# Substitutions in an antibody Fv against Aeromonas DsbE

The target was a DsbE family thiol:disulfide interchange protein from Aeromonas, possibly a single domain of it.

Target sequence: LKGVPFVLNVWASWCPNCRAEHPLLAELAGTVPLYGLNYRDKGEAARAWLELAGNPYRAVLADPDGRLALELGVYGTPETYLFDADGTLLTRHTGELTKEVWQRQFAPLLA

Starting Fv: VH: QVQLQQSGPELVRPGASVKMSCKASGYRFTRNYMHWVKQRPGQALEWIGMIDPLNDEITLNQKFRGKATLNVDKSSNTAYMQLSSLTSEDSAVYYCARLTLEEAYWGQGTTLTVSS VL: DIQMTQSPASLSASVGETVTITCRASENIYEGLTWYQQKQGKSPQLLVYNADYLAEGVPSRFSGSGSGTQFSLKINSLQPEDFGGYFCQHHGNFPPTFGGGTKLEVK

The two are predicted to dock like this:
Amino acid sequence: LKGVPFVLNVWASWCPNCRAEHPLLAELAGTVPLYGLNYRDKGEAARAWLELAGNPYRAVLADPDGRLALELGVYGTPETYLFDADGTLLTRHTGELTKEVWQRQFAPLLA
Amino acid sequence: QVQLQQSGPELVRPGASVKMSCKASGYRFTRNYMHWVKQRPGQALEWIGMIDPLNDEITLNQKFRGKATLNVDKSSNTAYMQLSSLTSEDSAVYYCARLTLEEAYWGQGTTLTVSS
Amino acid sequence: DIQMTQSPASLSASVGETVTITCRASENIYEGLTWYQQKQGKSPQLLVYNADYLAEGVPSRFSGSGSGTQFSLKINSLQPEDFGGYFCQHHGNFPPTFGGGTKLEVK
Repeated sequence: LKGVPFVLNVWASWCPNCRAEHPLLAELAGTVPLYGLNYRDKGEAARAWLELAGNPYRAVLADPDGRLALELGVYGTPETYLFDADGTLLTRHTGELTKEVWQRQFAPLLA
Repeated sequence: QVQLQQSGPELVRPGASVKMSCKASGYRFTRNYMHWVKQRPGQALEWIGMIDPLNDEITLNQKFRGKATLNVDKSSNTAYMQLSSLTSEDSAVYYCARLTLEEAYWGQGTTLTVSS
Repeated sequence: DIQMTQSPASLSASVGETVTITCRASENIYEGLTWYQQKQGKSPQLLVYNADYLAEGVPSRFSGSGSGTQFSLKINSLQPEDFGGYFCQHHGNFPPTFGGGTKLEVK
């Protein structure tokens, strides 16, 4: 993880806005390392969704008890975090990630 | 211990503006959104909006566009809300809150009275 | 906006009774519902998150249930400190909205 910026996306298979942003995540996965934090989800349901829609994540951390989301201070799903090469949080966004939000808040920090 | 200390009550005339504050302590100010909520007697609470102290991004309830302005001062760990063009409908208790999926910490509220 | 319809608006009960308060969402919010308690003149206090998880320090006589559009808060064996206001809130999208509240009074 160190040495490159990366994106963490907090999601669940039961989350409609998480599903809505999935096509954008698939597009972004080719340009930036993207990891998933699977919040309070069943592993079977999470795997079924990713199999159906495609898996954009390099790795998915399961968070069935919500403990990692609590440590991170998550307000809602989806929520997207950008970390720099040193692991420092640069920015975040709560709610559906859109191309407009990405270009305004995230893309300039990846130069 | 997480604490949100809000500024004191305000009595103002219609047409004026007011700025209220919310000083945070007991946590790193930039780790969480700061939310603002309006409560009028006999009515449901209304979410006004939130501000991310990390990047100054604001999400505002469309009902409050043109009414509420949100700001933060990271050096003093303080969030601010300004309400403009006040009317009697703005008389309420206003809360700041640190909300996450699994935790909620609320300030004590600021009472605003708009009276001619 | 998602509308939250809370009932009843007021409820009278005695210590030791069991009461149930309900919230209905105008759209599917899955498990994205929070319950608060608010005493007269005080700020809200978190009771239940994600529909059925108790917040830290909340007595086990409180329980939340439901999913989708129908949700309930149940208080078993009411204690004197349980009288006051109760509200639900969703946060499934923006803006999060609140139920109209329930005033629980001693009788």

The site took in a strand around target R92 and T94, a loop around Y75, and the Y39 and R40 pair, with P16 and R104 on flanking helices. Numbering ran sequentially along each chain rather than by an antibody scheme. All structures and binding effects here were computed, not measured. Each design was built on the incumbent, the best design so far, and compared with it.

## Light F94→S

Light F94→S seemed to diminish predicted affinity. The phenylalanine in CDR-L3 had rested against target Y75 and T94, whereas serine made no lasting contact. It was probably too small and polar to cover that surface. The starting Fv remained the incumbent.

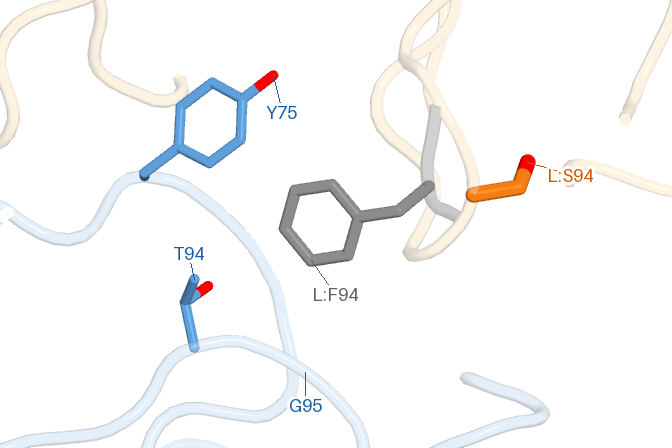
Light F94→S near target Y75 and T94, with the old side chain gray, the new one orange and target residues blue. Here and below, any dashes link polar atoms that lie close in one sampled model; a bond that most other predictions lack is treated as absent in the text.

## Light G92→E and P96→V

Following light G92→E and P96→V, predicted binding was reduced. Before and after, these CDR-L3 positions only grazed target N17 and Y75, respectively. Heavy Y33 gained contact with target Y75, so the contacts did not explain the loss. Neither substitution was kept.

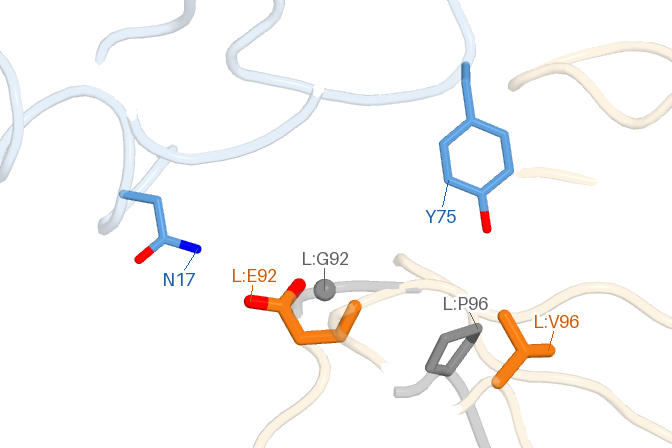
Light G92→E and P96→V with target N17 and Y75.

## Heavy R31→Q and N55→Y

Predicted affinity after heavy R31→Q and N55→Y was much lower. Heavy R31, in CDR-H1, had hydrogen-bonded through its backbone to target R92. Heavy N55, in CDR-H2, had bonded to target T91 and the R92 backbone. The new complex could not be modelled with confidence, leaving its contacts unknown, and the pair was discarded.

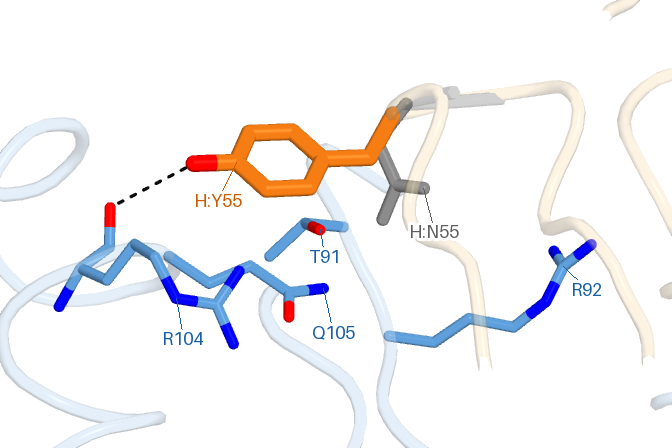
Heavy N55→Y near target T91, R92, R104 and Q105.

## Heavy L54→R

Given heavy L54→R, the design was expected to fall far short of the incumbent in binding. The CDR-H2 leucine had lain against target L89 and T91. Arginine traded that packing for a hydrogen bond to the L89 backbone, while heavy Y33 and N55 lost contacts with target R92. This patch apparently favored a nonpolar partner, and leucine stayed.

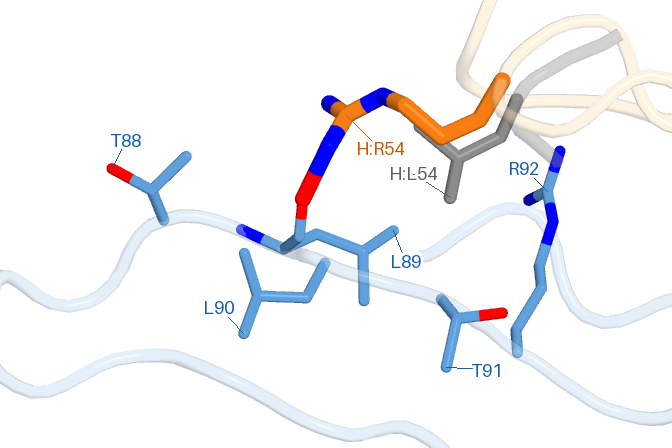
Heavy L54→R beside target L89, T91 and R92.

## Heavy N55→Y

Heavy N55→Y alone appeared to diminish predicted affinity sharply. Again no reliable pose emerged, so this substitution could account for the earlier loss without heavy R31→Q. A bulky ring may have been unable to reproduce asparagine's short-range hydrogen bonds to the target strand. Asparagine was retained.

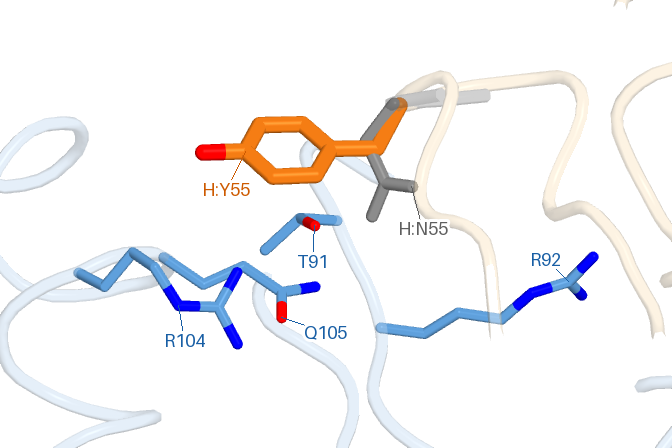
Heavy N55→Y with target T91, R92, R104 and Q105.

## Heavy E57→Q

Following heavy E57→Q, modelled binding was enhanced. The CDR-H2 glutamate had formed a salt bridge with target R104 and leaned on Q105, and glutamine kept only the Q105 contact. Heavy Y33 gained packing against target Y75, though heavy N55 and light Y53 lost hydrogen bonds. The contacts gave no clear reason for the gain, but exposed salt bridges often barely repay the cost of shedding water. This design became the incumbent.

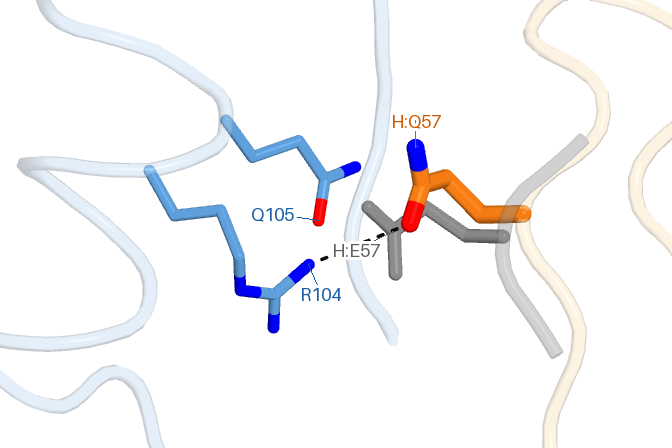
Heavy E57→Q beside target R104 and Q105.

## Light G32→L and G92→Y

Predicted affinity after light G32→L and G92→Y improved. The glycines had offered little to the target. Leucine in CDR-L1 now brushed target W14, while tyrosine in CDR-L3 lay against P16 and made a backbone hydrogen bond to N17. Rings pack well on proline, and the added coverage plausibly outweighed contacts lost by heavy T100 and light N50. Both substitutions were carried forward, their shares unresolved.

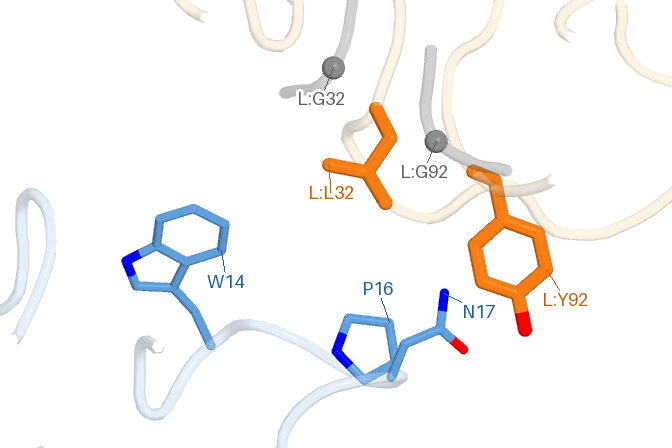
Light G32→L and G92→Y with target W14, P16 and N17.

## Heavy R31→K

Given heavy R31→K, the design was expected to roughly equal the incumbent in binding. Lysine kept the backbone bond to target R92 and the packing on G73, and exchanged contact with L72 for a hydrogen bond to the E71 backbone. Either long, basic side chain seemed to serve. Arginine stayed.

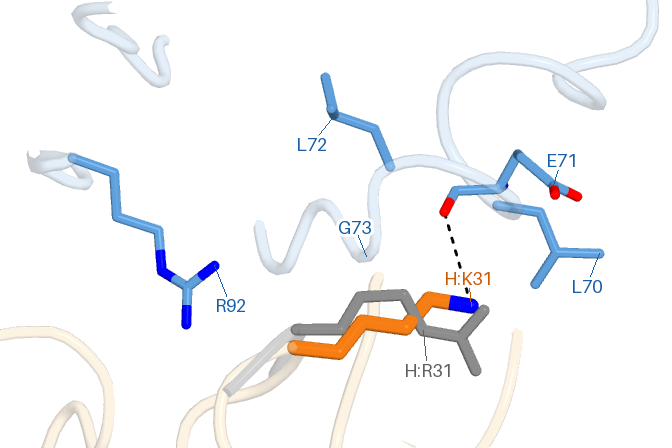
Heavy R31→K near target E71, L72, G73 and R92.

## Heavy Y33→G and light Y53→T

Heavy Y33→G with light Y53→T seemed to diminish predicted affinity greatly. Heavy Y33, in CDR-H1, had spanned target Y75, R92 and T94 and hydrogen-bonded to T94, whereas glycine only skimmed R92. In CDR-L2, threonine lost a faint contact with target R40. Removing the central heavy-chain ring was the likelier cause, though it was not tested alone. Both were dropped.

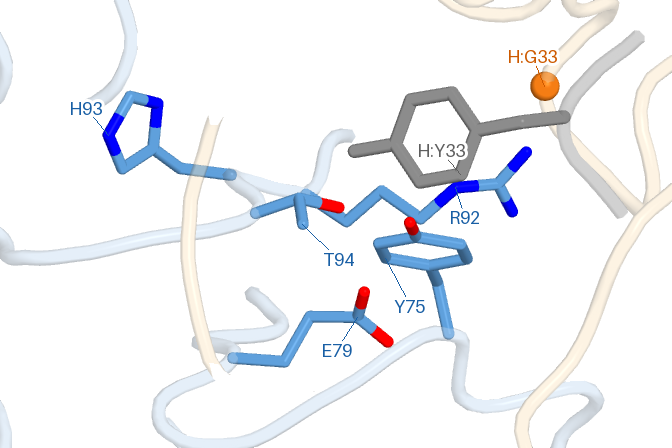
Heavy Y33→G with target Y75, R92 and T94.

## Heavy N55→R and light F94→I

Following heavy N55→R and light F94→I, computed binding was reduced. Arginine gave up the hydrogen bond to target T91, bonded to the L90 backbone instead, and lay along L90, T91 and L109. Isoleucine, like serine before it, failed to hold target Y75, and heavy Y33 lost a hydrogen bond to T94. Either substitution could have been responsible, and the incumbent stood.

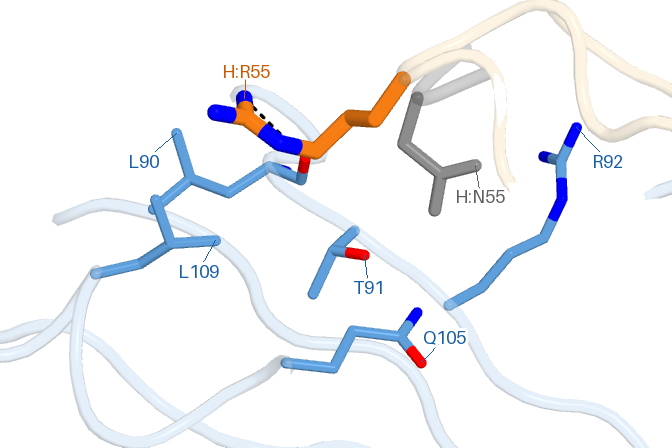
Heavy N55→R beside target L90, T91 and L109.

## Heavy T30→D and P53→G

Predicted affinity after heavy T30→D and P53→G was lower. The backbone hydrogen bond from CDR-H1 position 30 to target R92 disappeared. Position 53 had no stable contact in either form, but replacing rigid proline with glycine may have loosened CDR-H2. Neither was adopted.

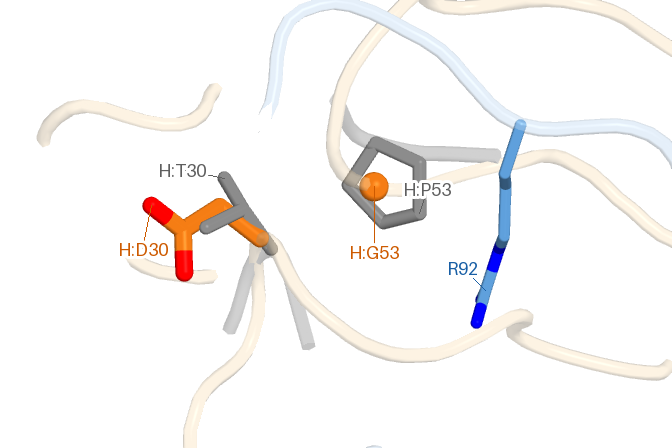
Heavy T30→D and P53→G near target R92.

## Heavy Q57→E and light Y92→G

Given heavy Q57→E and light Y92→G, the design was expected to bind less well than the incumbent. Both were reversions. Glutamine, by then hydrogen-bonded to target R104, gave way to a glutamate bonded to H93, and glycine surrendered the contacts with target P16 and N17. The result agreed with the earlier gains and suggested that light L32 could not sustain them alone. The reversions were discarded.

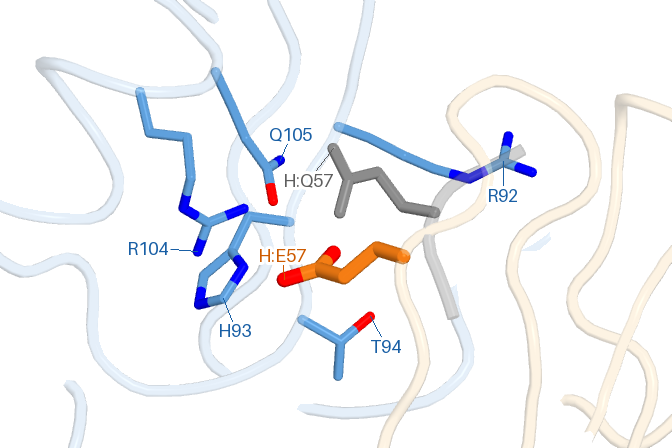
Heavy Q57→E near target H93, R104 and Q105.

## Heavy N32→Y and Y33→F

Heavy N32→Y with Y33→F appeared to leave predicted affinity about intact. Phenylalanine lost the hydrogen bonds to target T94 but still covered Y75, R92 and T94, and also reached E79. The new CDR-H1 tyrosine bonded to the target L70 backbone and rested on G73. The ring at heavy 33 seemed more important than its hydroxyl, although the neighboring substitution may have compensated. The incumbent was unchanged.

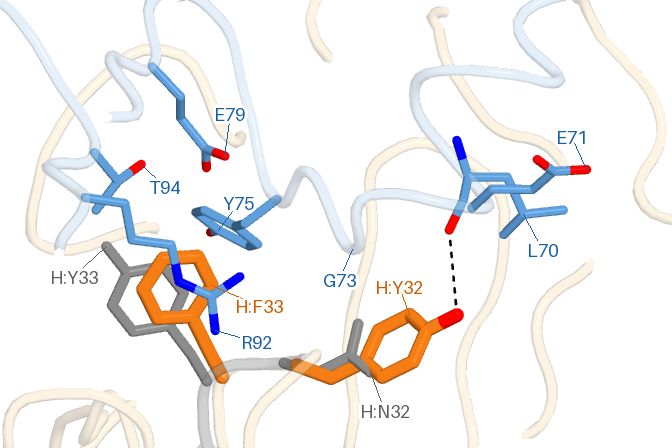
Heavy N32→Y and Y33→F with target L70, G73, Y75, R92 and T94.

## Heavy L101→M and light Y30→A

Following heavy L101→M and light Y30→A, predicted binding was enhanced. Methionine in CDR-H3 kept leucine's packing against target Y39, V74, Y75 and G76, along with the backbone-to-backbone hydrogen bond to V74. Alanine in CDR-L1 let go of target P16, which light Y92 still covered, and light N50 regained its bond to target Y39. Flexible methionine may have fitted more comfortably, but the contacts did not settle which substitution helped. Both entered the incumbent.

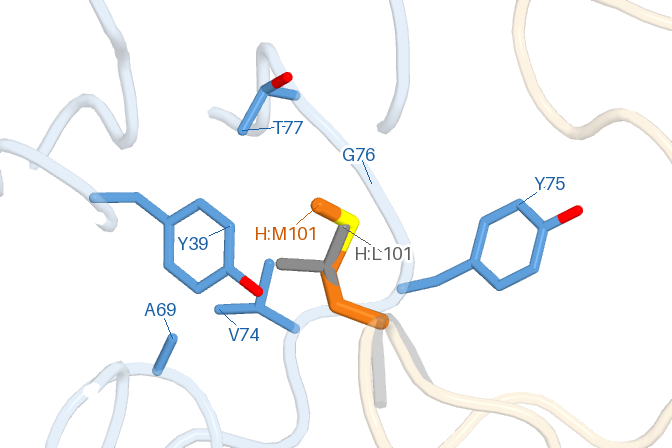
Heavy L101→M against target Y39, V74, Y75 and G76.

## Heavy M101→Y and light P96→F

Predicted affinity after heavy M101→Y and light P96→F fell steeply. Tyrosine kept methionine's contacts and added a hydrogen bond to the target T77 backbone. Phenylalanine pressed on target Y75, which heavy Y33 no longer packed against. The added rings may have crowded this region, and neither was kept.

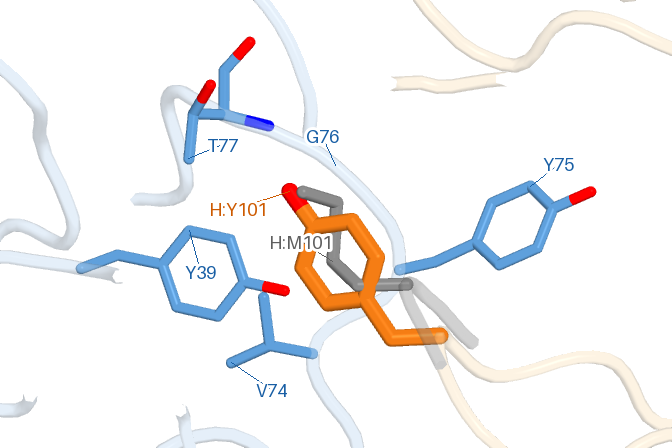
Heavy M101→Y with target Y39, V74, Y75, G76 and T77.

## Heavy N32→H and M101→V

Given heavy N32→H and M101→V, the design was expected to bind far less well than the incumbent. Histidine settled against target G73. Valine made backbone hydrogen bonds with target V74 and Y75 but lost the packing on Y75 and G76. Its short, branched side chain probably underfilled the space, though histidine may have contributed. The pair was dropped.

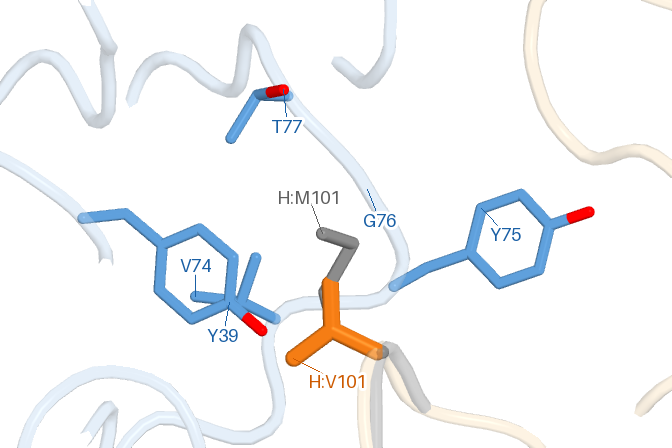
Heavy M101→V with target Y39, V74, Y75 and G76.

## Heavy T30→L and M101→Q

Heavy T30→L with M101→Q seemed to diminish predicted affinity severely. Leucine lost the backbone bond to target R92. Glutamine gained hydrogen bonds to the target Y75 and G76 backbones but no longer packed against V74. Burying an amide in a largely nonpolar spot may have cost more than those bonds returned, though the two effects could not be separated. The incumbent stood.

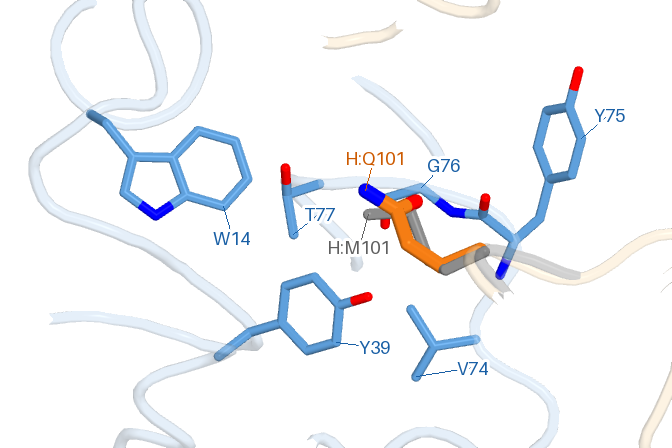
Heavy M101→Q with target Y39, V74, Y75 and G76.

## The best design and what the target favored

The best design carried heavy E57→Q and L101→M with light Y30→A, G32→L and G92→Y. It had a confidently modelled interface and was predicted to bind far better than the starting Fv.

Final Fv: VH: QVQLQQSGPELVRPGASVKMSCKASGYRFTRNYMHWVKQRPGQALEWIGMIDPLNDQITLNQKFRGKATLNVDKSSNTAYMQLSSLTSEDSAVYYCARLTMEEAYWGQGTTLTVSS VL: DIQMTQSPASLSASVGETVTITCRASENIAELLTWYQQKQGKSPQLLVYNADYLAEGVPSRFSGSGSGTQFSLKINSLQPEDFGGYFCQHHYNFPPTFGGGTKLEVK

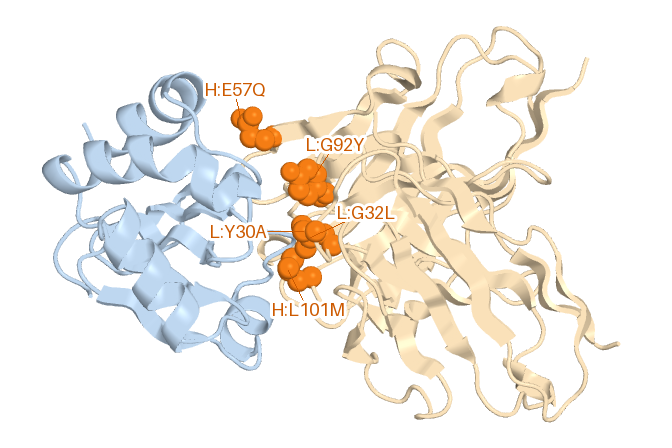
The final complex, with the target pale blue, the binder pale orange and side chains that differ from the start as orange spheres.

The predictions favored aromatic rings at heavy 33 and light 94 around target Y75 and T94, and methionine or leucine at heavy 101 against target Y39 and the V74 to G76 loop. Along the target strand, they favored leucine at heavy 54 and a compact asparagine at heavy 55, with heavy T30, R31 and D52 holding target R92. Glutamine was preferred to glutamate at heavy 57. Light L32 and Y92 together extended the interface over target W14, P16 and N17, while heavy E102 kept its salt bridge to target R40.

The predictions argued against arginine at heavy 54, tyrosine at heavy 55 and loss of the central rings. Designs that replaced heavy T30, or put tyrosine, valine or glutamine at heavy 101, also fared worse, although each carried a second substitution. Overall, well-fitted nonpolar packing appeared to matter more on this target than additional hydrogen bonds.